# Fitting a nanobody to a helical face of a DUF7669 protein

How does a binder cover an oily patch without stranding the charges around it? This site, on a DUF7669 domain-containing protein from Methanoculleus, posed that problem: its helices mixed leucine, isoleucine and valine with glutamate, arginine and histidine. Burying nonpolar surface is generally favorable, but polar groups that lose their water need new partners.

All structures and binding effects described here were computed, and none were measured.

The target: MVMVTHREILHAARLLVEITGNNEFTPEEIIVVLKCAGSSHPETDIRTEMRRCSVDSPKHHYTTYDYFEDIGRGRYRLIEKGL

The starting nanobody: QVQLQESGGGLVQAGGSLKLSCTASGLTSRIVGMGWFRQIARKKREFVASILLRVGVINYLDSVKGRFIISRDDAKNTLYLQMNSLKPEDTAVYYCAAHRVSRSESPLFSDTYWGQGTQVTVSS

This is the structural model for those sequences.
Amino acid sequence: MVMVTHREILHAARLLVEITGNNEFTPEEIIVVLKCAGSSHPETDIRTEMRRCSVDSPKHHYTTYDYFEDIGRGRYRLIEKGL
Amino acid sequence: QVQLQESGGGLVQAGGSLKLSCTASGLTSRIVGMGWFRQIARKKREFVASILLRVGVINYLDSVKGRFIISRDDAKNTLYLQMNSLKPEDTAVYYCAAHRVSRSESPLFSDTYWGQGTQVTVSS
Repeated sequence: MVMVTHREILHAARLLVEITGNNEFTPEEIIVVLKCAGSSHPETDIRTEMRRCSVDSPKHHYTTYDYFEDIGRGRYRLIEKGL
Repeated sequence: QVQLQESGGGLVQAGGSLKLSCTASGLTSRIVGMGWFRQIARKKREFVASILLRVGVINYLDSVKGRFIISRDDAKNTLYLQMNSLKPEDTAVYYCAAHRVSRSESPLFSDTYWGQGTQVTVSS
């Protein structure tokens, strides 16, 4: 099974921050960027990988990546290692 | 090739208005968003406003929110920035940007296309 990579999600988030001038984004925005780039990954896989990359998420653990912080209401921001 | 051309800059008194235009050619489905940035000499370009094209999500720099309005005319491939209640602090060269995303193996690649810029000068 080919899964969406943490790198693709990180780069989509960095692009969103550049485009919007705001270090805040939603999974829906990440999905838009990936689809625009030609990704066929299911939306549920993208959402799951975003949670795995969020330091406060129940899915986050020592083998995942410290890119995001969940800031509530379905929004995330890049943190130190994601910047 | 994405090409962007800004117009509509000029000299205006504080409290006045200007409307910037950005005519685009070569836009493809890979352009995820467009926006406006501004630059004061010797400083980094500062985000002003953006729109994510497919979903229409708009964002503004906090200091221009409520004064500036981004919009577009898809038939003319033109992006606009209506600037109202202008302040001397808004003096800058304003740039139109188009953001392309492309996929290779991993990670994603992104490019930004810039116009040549248009000067906005707000006198007190």

Residues are numbered sequentially along each chain, without an antibody numbering scheme. A script chose the substitutions, applying them each round to the working design, the best found so far.

## Round 1: Position 30

Changing arginine 30 to lysine in the binder's first loop, CDR1, left predicted binding level with the starting design. Arg30 had hydrogen-bonded to the backbone of target Cys36 and rested against Ala37, whereas lysine only grazed them. Those contacts seemed dispensable, but arginine stayed.

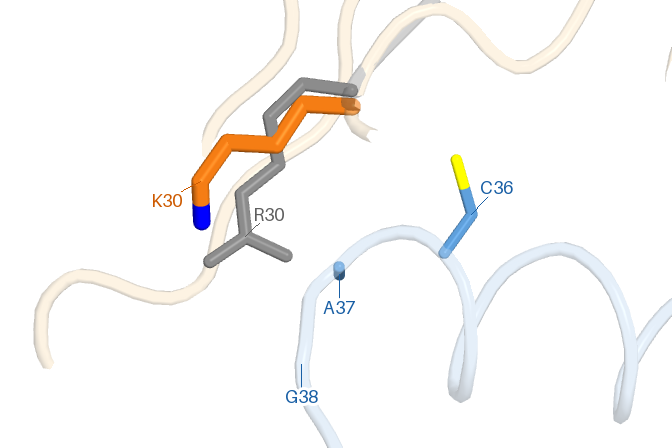
Arginine 30 to lysine beside target Cys36 and Ala37, with the old side chain gray, the new one orange and target residues blue. Each close-up shows one of several predicted models, with close polar atoms joined by dashes; the description keeps to bonds found in a majority of the models.

## Round 2: Position 101

Valine 101 to phenylalanine, in the third loop, CDR3, sent predicted binding sharply down. Valine had nestled against target Leu15, Cys36 and Ala37. The ring left Cys36 and reached target His11, Ala12 and Leu34, already occupied by binder Leu108, which lost its backbone hydrogen bond to His11. Crowding was the likely cause, and valine was kept.

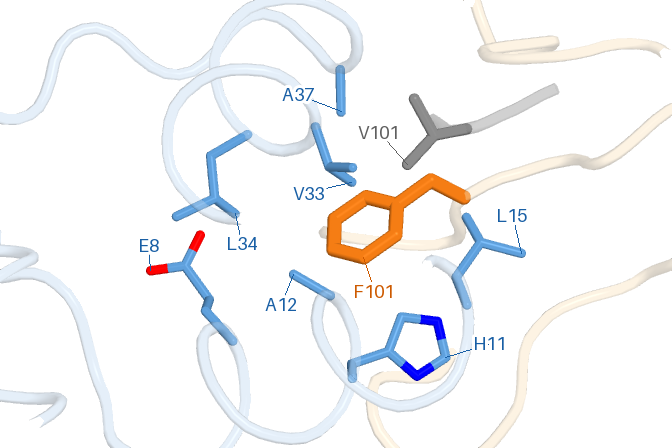
Valine 101 to phenylalanine near target His11, Ala12, Leu15 and Leu34.

## Round 3: Position 99

When histidine 99 was changed to phenylalanine in CDR3, predicted binding improved. Histidine had touched only target Ile19, while phenylalanine also lay against Leu15 and Glu18. A nonpolar ring plausibly suited this oily stretch of helix better than a polar one. Phe99 joined the working design.

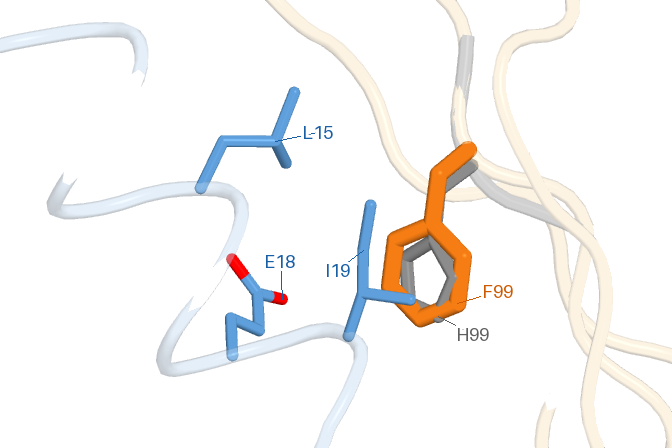
Histidine 99 to phenylalanine beside target Leu15, Glu18 and Ile19.

## Round 4: Position 101

In the valine 101 to alanine variant, the modelled hold on the target was weaker. Alanine still touched target Cys36 and Ala37, but binder Arg30 and Leu108 lost their hydrogen bonds to the target. Together with round 2, this suggested a space that valine filled without crowding, and valine remained.

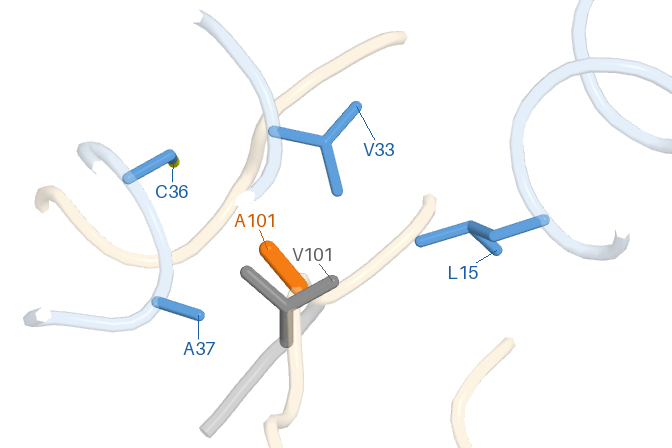
Valine 101 to alanine near target Val33, Cys36 and Ala37.

## Round 5: Position 106

For predicted binding, serine 106 to alanine was neutral. This CDR3 serine had only brushed target Thr5 and Glu8, and alanine made no lasting contact. The hydroxyl apparently contributed little, and the working design was unchanged.

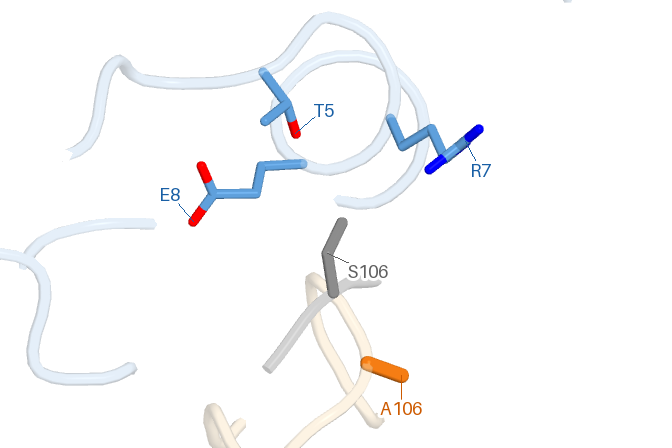
Serine 106 to alanine near target Thr5, Arg7 and Glu8.

## Round 6: Positions 29 and 108

With serine 29 to arginine and leucine 108 to phenylalanine, the binder was expected to bind much as before. Either residue at CDR1 position 29 merely skimmed target Cys36. In CDR3, Phe108 preserved leucine's backbone hydrogen bond to target His11 and its packing with His11, Ala12 and Leu34, adding Val33 and Ala37. The wider reach came with no net gain, and neither substitution was kept.

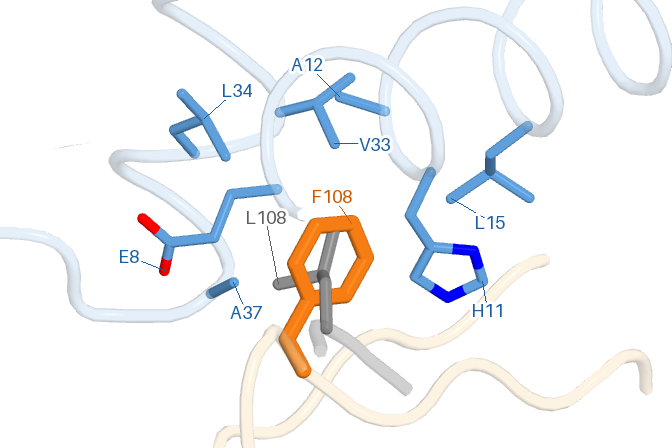
Leucine 108 to phenylalanine among target His11, Ala12, Val33, Leu34 and Ala37.

## Round 7: Positions 59 and 99

Asparagine 59 to valine with phenylalanine 99 to arginine placed predicted binding far below the working design. Asn59, in CDR2, had rested on target Thr20, and Phe99 on Leu15, Glu18 and Ile19. The variant could not be reliably positioned on the target, so its contacts were unknown. Burying a charge at 99 may have been costly, but the discarded pair shared the blame.

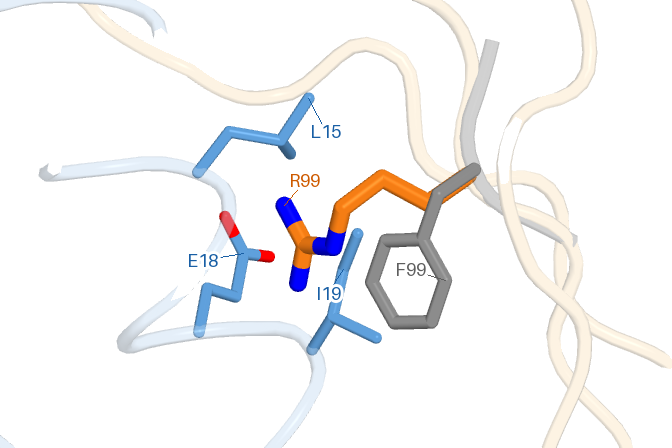
Phenylalanine 99 to arginine, with the variant overlaid on the earlier pose beside target Leu15, Glu18 and Ile19.

## Round 8: Position 112

Threonine 112 to asparagine, in CDR3, brought predicted binding down. Threonine had been at the fringe of target Glu18, and asparagine formed a hydrogen bond to it. The contacts did not explain the loss, though an exposed hydrogen bond often gains little over those made with water. Threonine stayed.

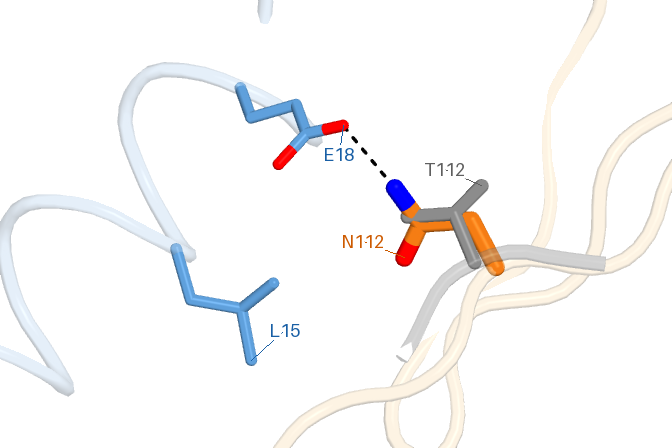
Threonine 112 to asparagine near target Leu15 and Glu18.

## Round 9: Positions 101 and 110

When valine 101 to isoleucine and serine 110 to threonine were introduced together, predicted binding weakened greatly. Isoleucine added contacts with target Leu15 and Val33, but threonine lost serine's hydrogen bond to target His11 and scarcely reached Leu15. Binder Arg103 also lost its salt bridge to target Glu8, and binder Arg30 its hold on Cys36 and Ala37. Either added methyl group might have displaced CDR3, and both were dropped.

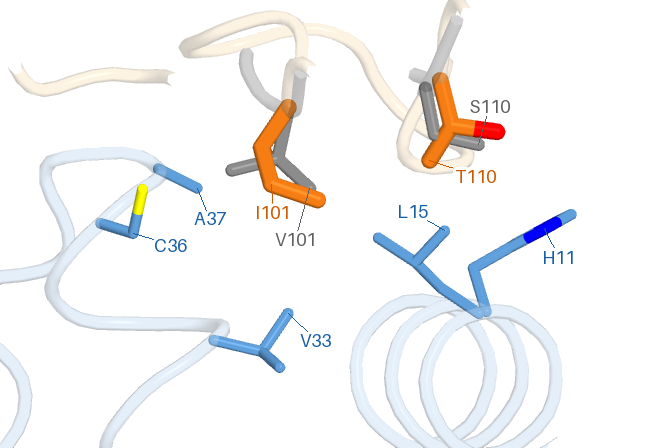
Valine 101 to isoleucine and serine 110 to threonine near target His11, Leu15, Val33 and Cys36.

## Round 10: Position 52

In the leucine 52 to valine variant, the binder's predicted grip was weaker. This CDR2 leucine had packed against target Leu16 and Ile19. Valine lost Ile19 and only brushed Leu16, Glu29 and Val32. It was probably too short to cover the hydrophobic patch, and leucine was retained.

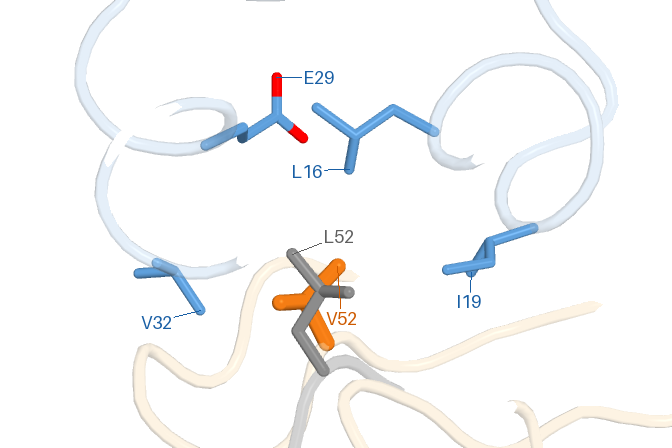
Leucine 52 to valine near target Leu16, Ile19, Glu29 and Val32.

## Round 11: Position 110

Serine 110 to proline was strongly detrimental to predicted binding. Serine's hydrogen bond to target His11 and its contact with Leu15 vanished, as did binder Leu108's backbone bond to His11. Proline lacks a hydroxyl and restricts the backbone, so it may have both removed a polar anchor and distorted the loop. It was rejected.

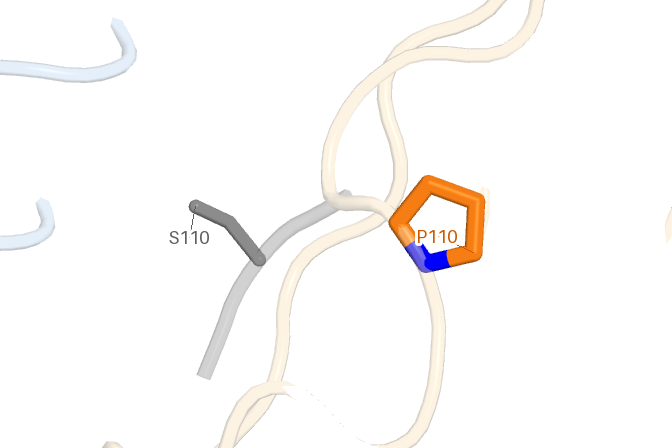
Serine 110 to proline, with the old binder overlaid on the new pose and no target residue close enough to draw.

## Round 12: Positions 99 and 108

With phenylalanine 99 to methionine and leucine 108 to methionine, the binder was expected to bind far less tightly. Both methionines kept their predecessors' target neighbors, and Met108 added Ala37, although binder Leu52 slipped off target Ile19. The contacts hardly explained so large a drop. Flexible side chains may have cost more to fix in place, and neither was adopted.

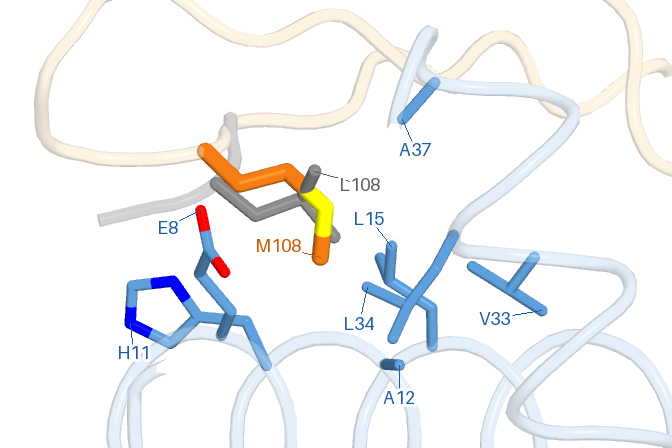
Leucine 108 to methionine among target His11, Ala12, Leu34 and Ala37.

## Round 13: Positions 103 and 104

Arginine 103 to tyrosine with serine 104 to arginine, both in CDR3, put predicted binding above the working design. Tyrosine replaced the salt bridge to target Glu8 with a hydrogen bond, kept Ala37 and Ser39, and added packing against Glu8 and Gly38. Binder Val101 also gained target Leu15 and Val33. Position 104 made no steady contact before or after, but neither substitution was tested alone, so credit belonged to the pair. Both were carried forward.

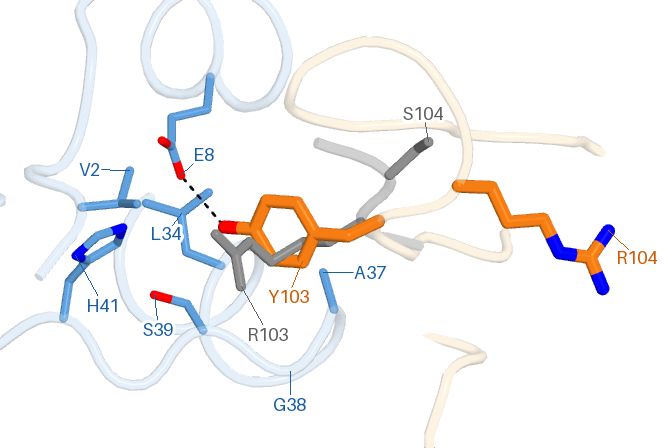
Arginine 103 to tyrosine and serine 104 to arginine near target Glu8, Ala37, Gly38 and Ser39.

## Round 14: Positions 103 and 107

Tyrosine 103 to arginine with proline 107 to glutamate left predicted binding flat. Arg103 regained its salt bridge to target Glu8 and hydrogen-bonded to His41. Proline had leaned on target Arg7 and Glu8, whereas Glu107 formed a salt bridge with Arg7. Charge pairing may have offset the lost packing, and the working design stood.

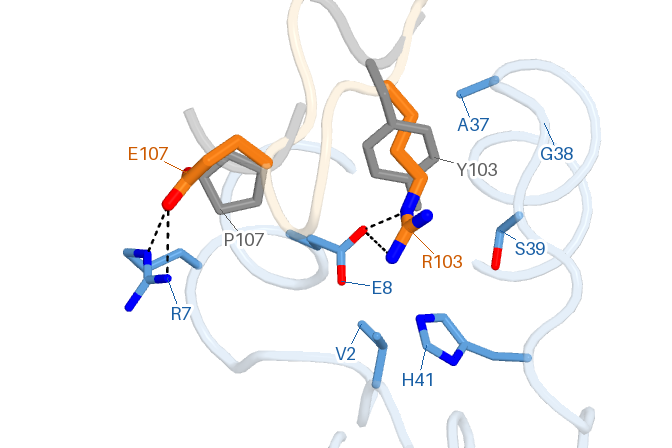
Tyrosine 103 to arginine and proline 107 to glutamate near target Arg7, Glu8 and His41.

## Round 15: Position 57

When valine 57 was changed to lysine in CDR2, predicted binding was essentially unchanged. Valine had hardly reached target Glu29, while lysine formed a salt bridge with it. Competition from water may have limited the benefit, and binder Val101 meanwhile lost target Leu15 and Val33. Lysine was not kept.

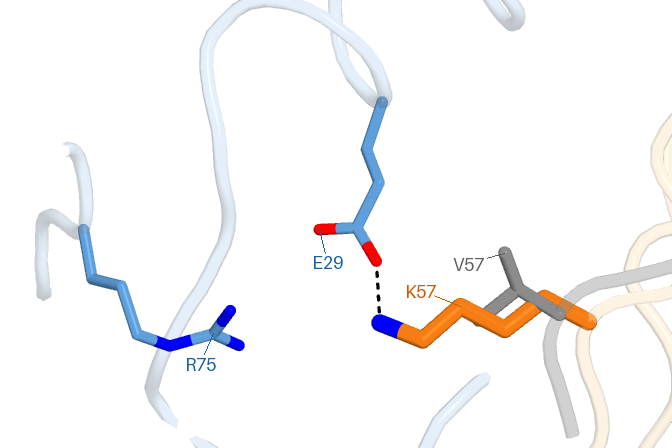
Valine 57 to lysine near target Glu29 and Arg75.

## Round 16: Positions 29 and 101

In the variant combining serine 29 to isoleucine and valine 101 to glycine, the predicted hold was much weaker. Ser29 had been marginal, while Val101 had sat among target Leu15, Val33, Cys36 and Ala37. No trustworthy pose emerged. Round 4 made the loss of valine's side chain the likelier cause, without clearing isoleucine. Both were discarded.

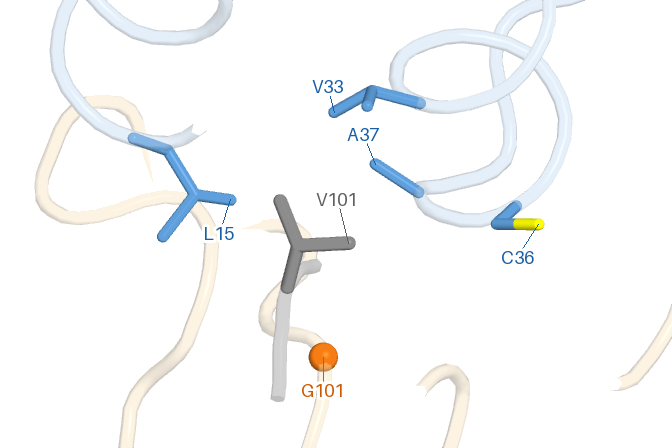
Valine 101 to glycine near target Leu15, Val33, Cys36 and Ala37.

## Round 17: Position 108

Leucine 108 to alanine was detrimental to predicted binding. Leucine had packed against target Glu8, His11, Ala12 and Leu34, and alanine kept no steady contact, even through its backbone. A substantial side chain seemed necessary to seat this part of CDR3, and leucine remained.

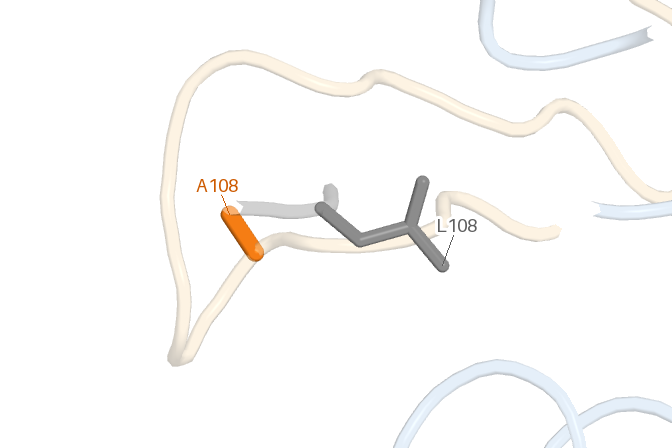
Leucine 108 to alanine, with the old binder overlaid on the new pose and no target residue near enough to show.

## Round 18: Position 110

With serine 110 to tyrosine, the binder was expected to bind less tightly. Tyrosine still lay against target His11 and Leu15 but lost the hydrogen bond to His11. Threonine and proline had lost it too, suggesting that serine's small size placed its hydroxyl particularly well. Serine stayed.

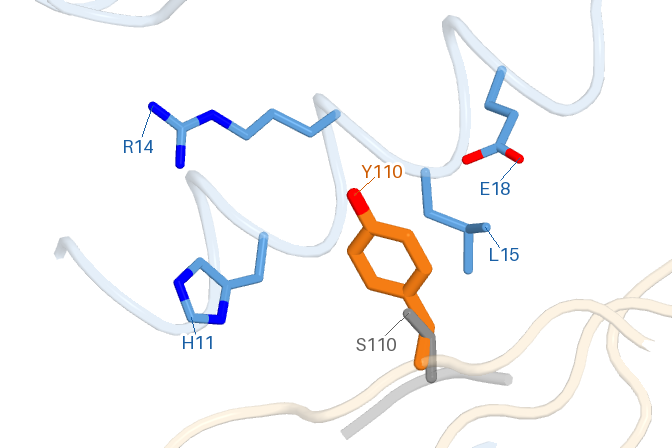
Serine 110 to tyrosine beside target His11, Arg14, Leu15 and Glu18.

## Round 19: Position 108

Leucine 108 to phenylalanine, this time alone, left predicted binding level with the working design. The ring preserved the backbone hydrogen bond to target His11 and traded Glu8 for Val33 and Ala37, while binder Val101 lost target Val33 and Leu15. The ring may simply have redistributed the packing, and leucine was kept.

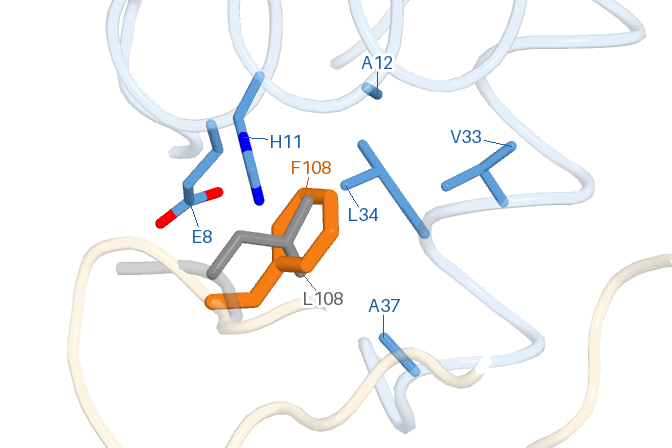
Leucine 108 to phenylalanine near target Glu8, His11, Val33, Leu34 and Ala37.

## The final design

The best design came from round 13 and carried three substitutions: histidine 99 to phenylalanine, arginine 103 to tyrosine and serine 104 to arginine. It was predicted to bind better than the starting nanobody, with a confidently modelled interface.

Its sequence: QVQLQESGGGLVQAGGSLKLSCTASGLTSRIVGMGWFRQIARKKREFVASILLRVGVINYLDSVKGRFIISRDDAKNTLYLQMNSLKPEDTAVYYCAAFRVSYRESPLFSDTYWGQGTQVTVSS

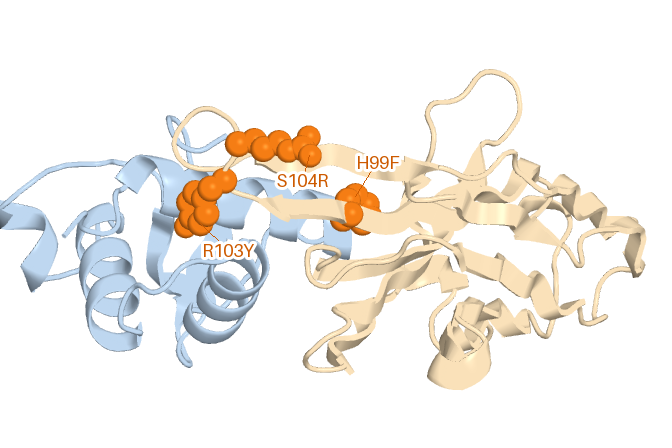
The whole final complex, with the target pale blue, the binder pale orange and the side chains that differ from the start as orange spheres.

## What this target wants

The predictions favored closely fitted nonpolar side chains along the target's helices. On the binder, that meant phenylalanine at 99 over target Ile19, leucine at 52 against Leu16 and Ile19, and valine at 101 between Leu15 and Cys36. Position 108 accepted leucine or phenylalanine beside target His11, Ala12 and Leu34. Binder Phe47 and Ser50 also met target Ile19, but were never varied.

Among polar positions, the predictions favored serine at 110, hydrogen-bonded to target His11. Binder Tyr103 against target Glu8 and the Ala37 to Ser39 stretch was favored together with Arg104, although arginine at 103 did about as well when Glu107 accompanied it.

The changes to avoid were shrinking positions 52 or 108, resizing 101 in either direction, replacing Ser110, and putting methionine at both 99 and 108. New polar contacts at the rim, from binder positions 57 and 112, brought no predicted gain.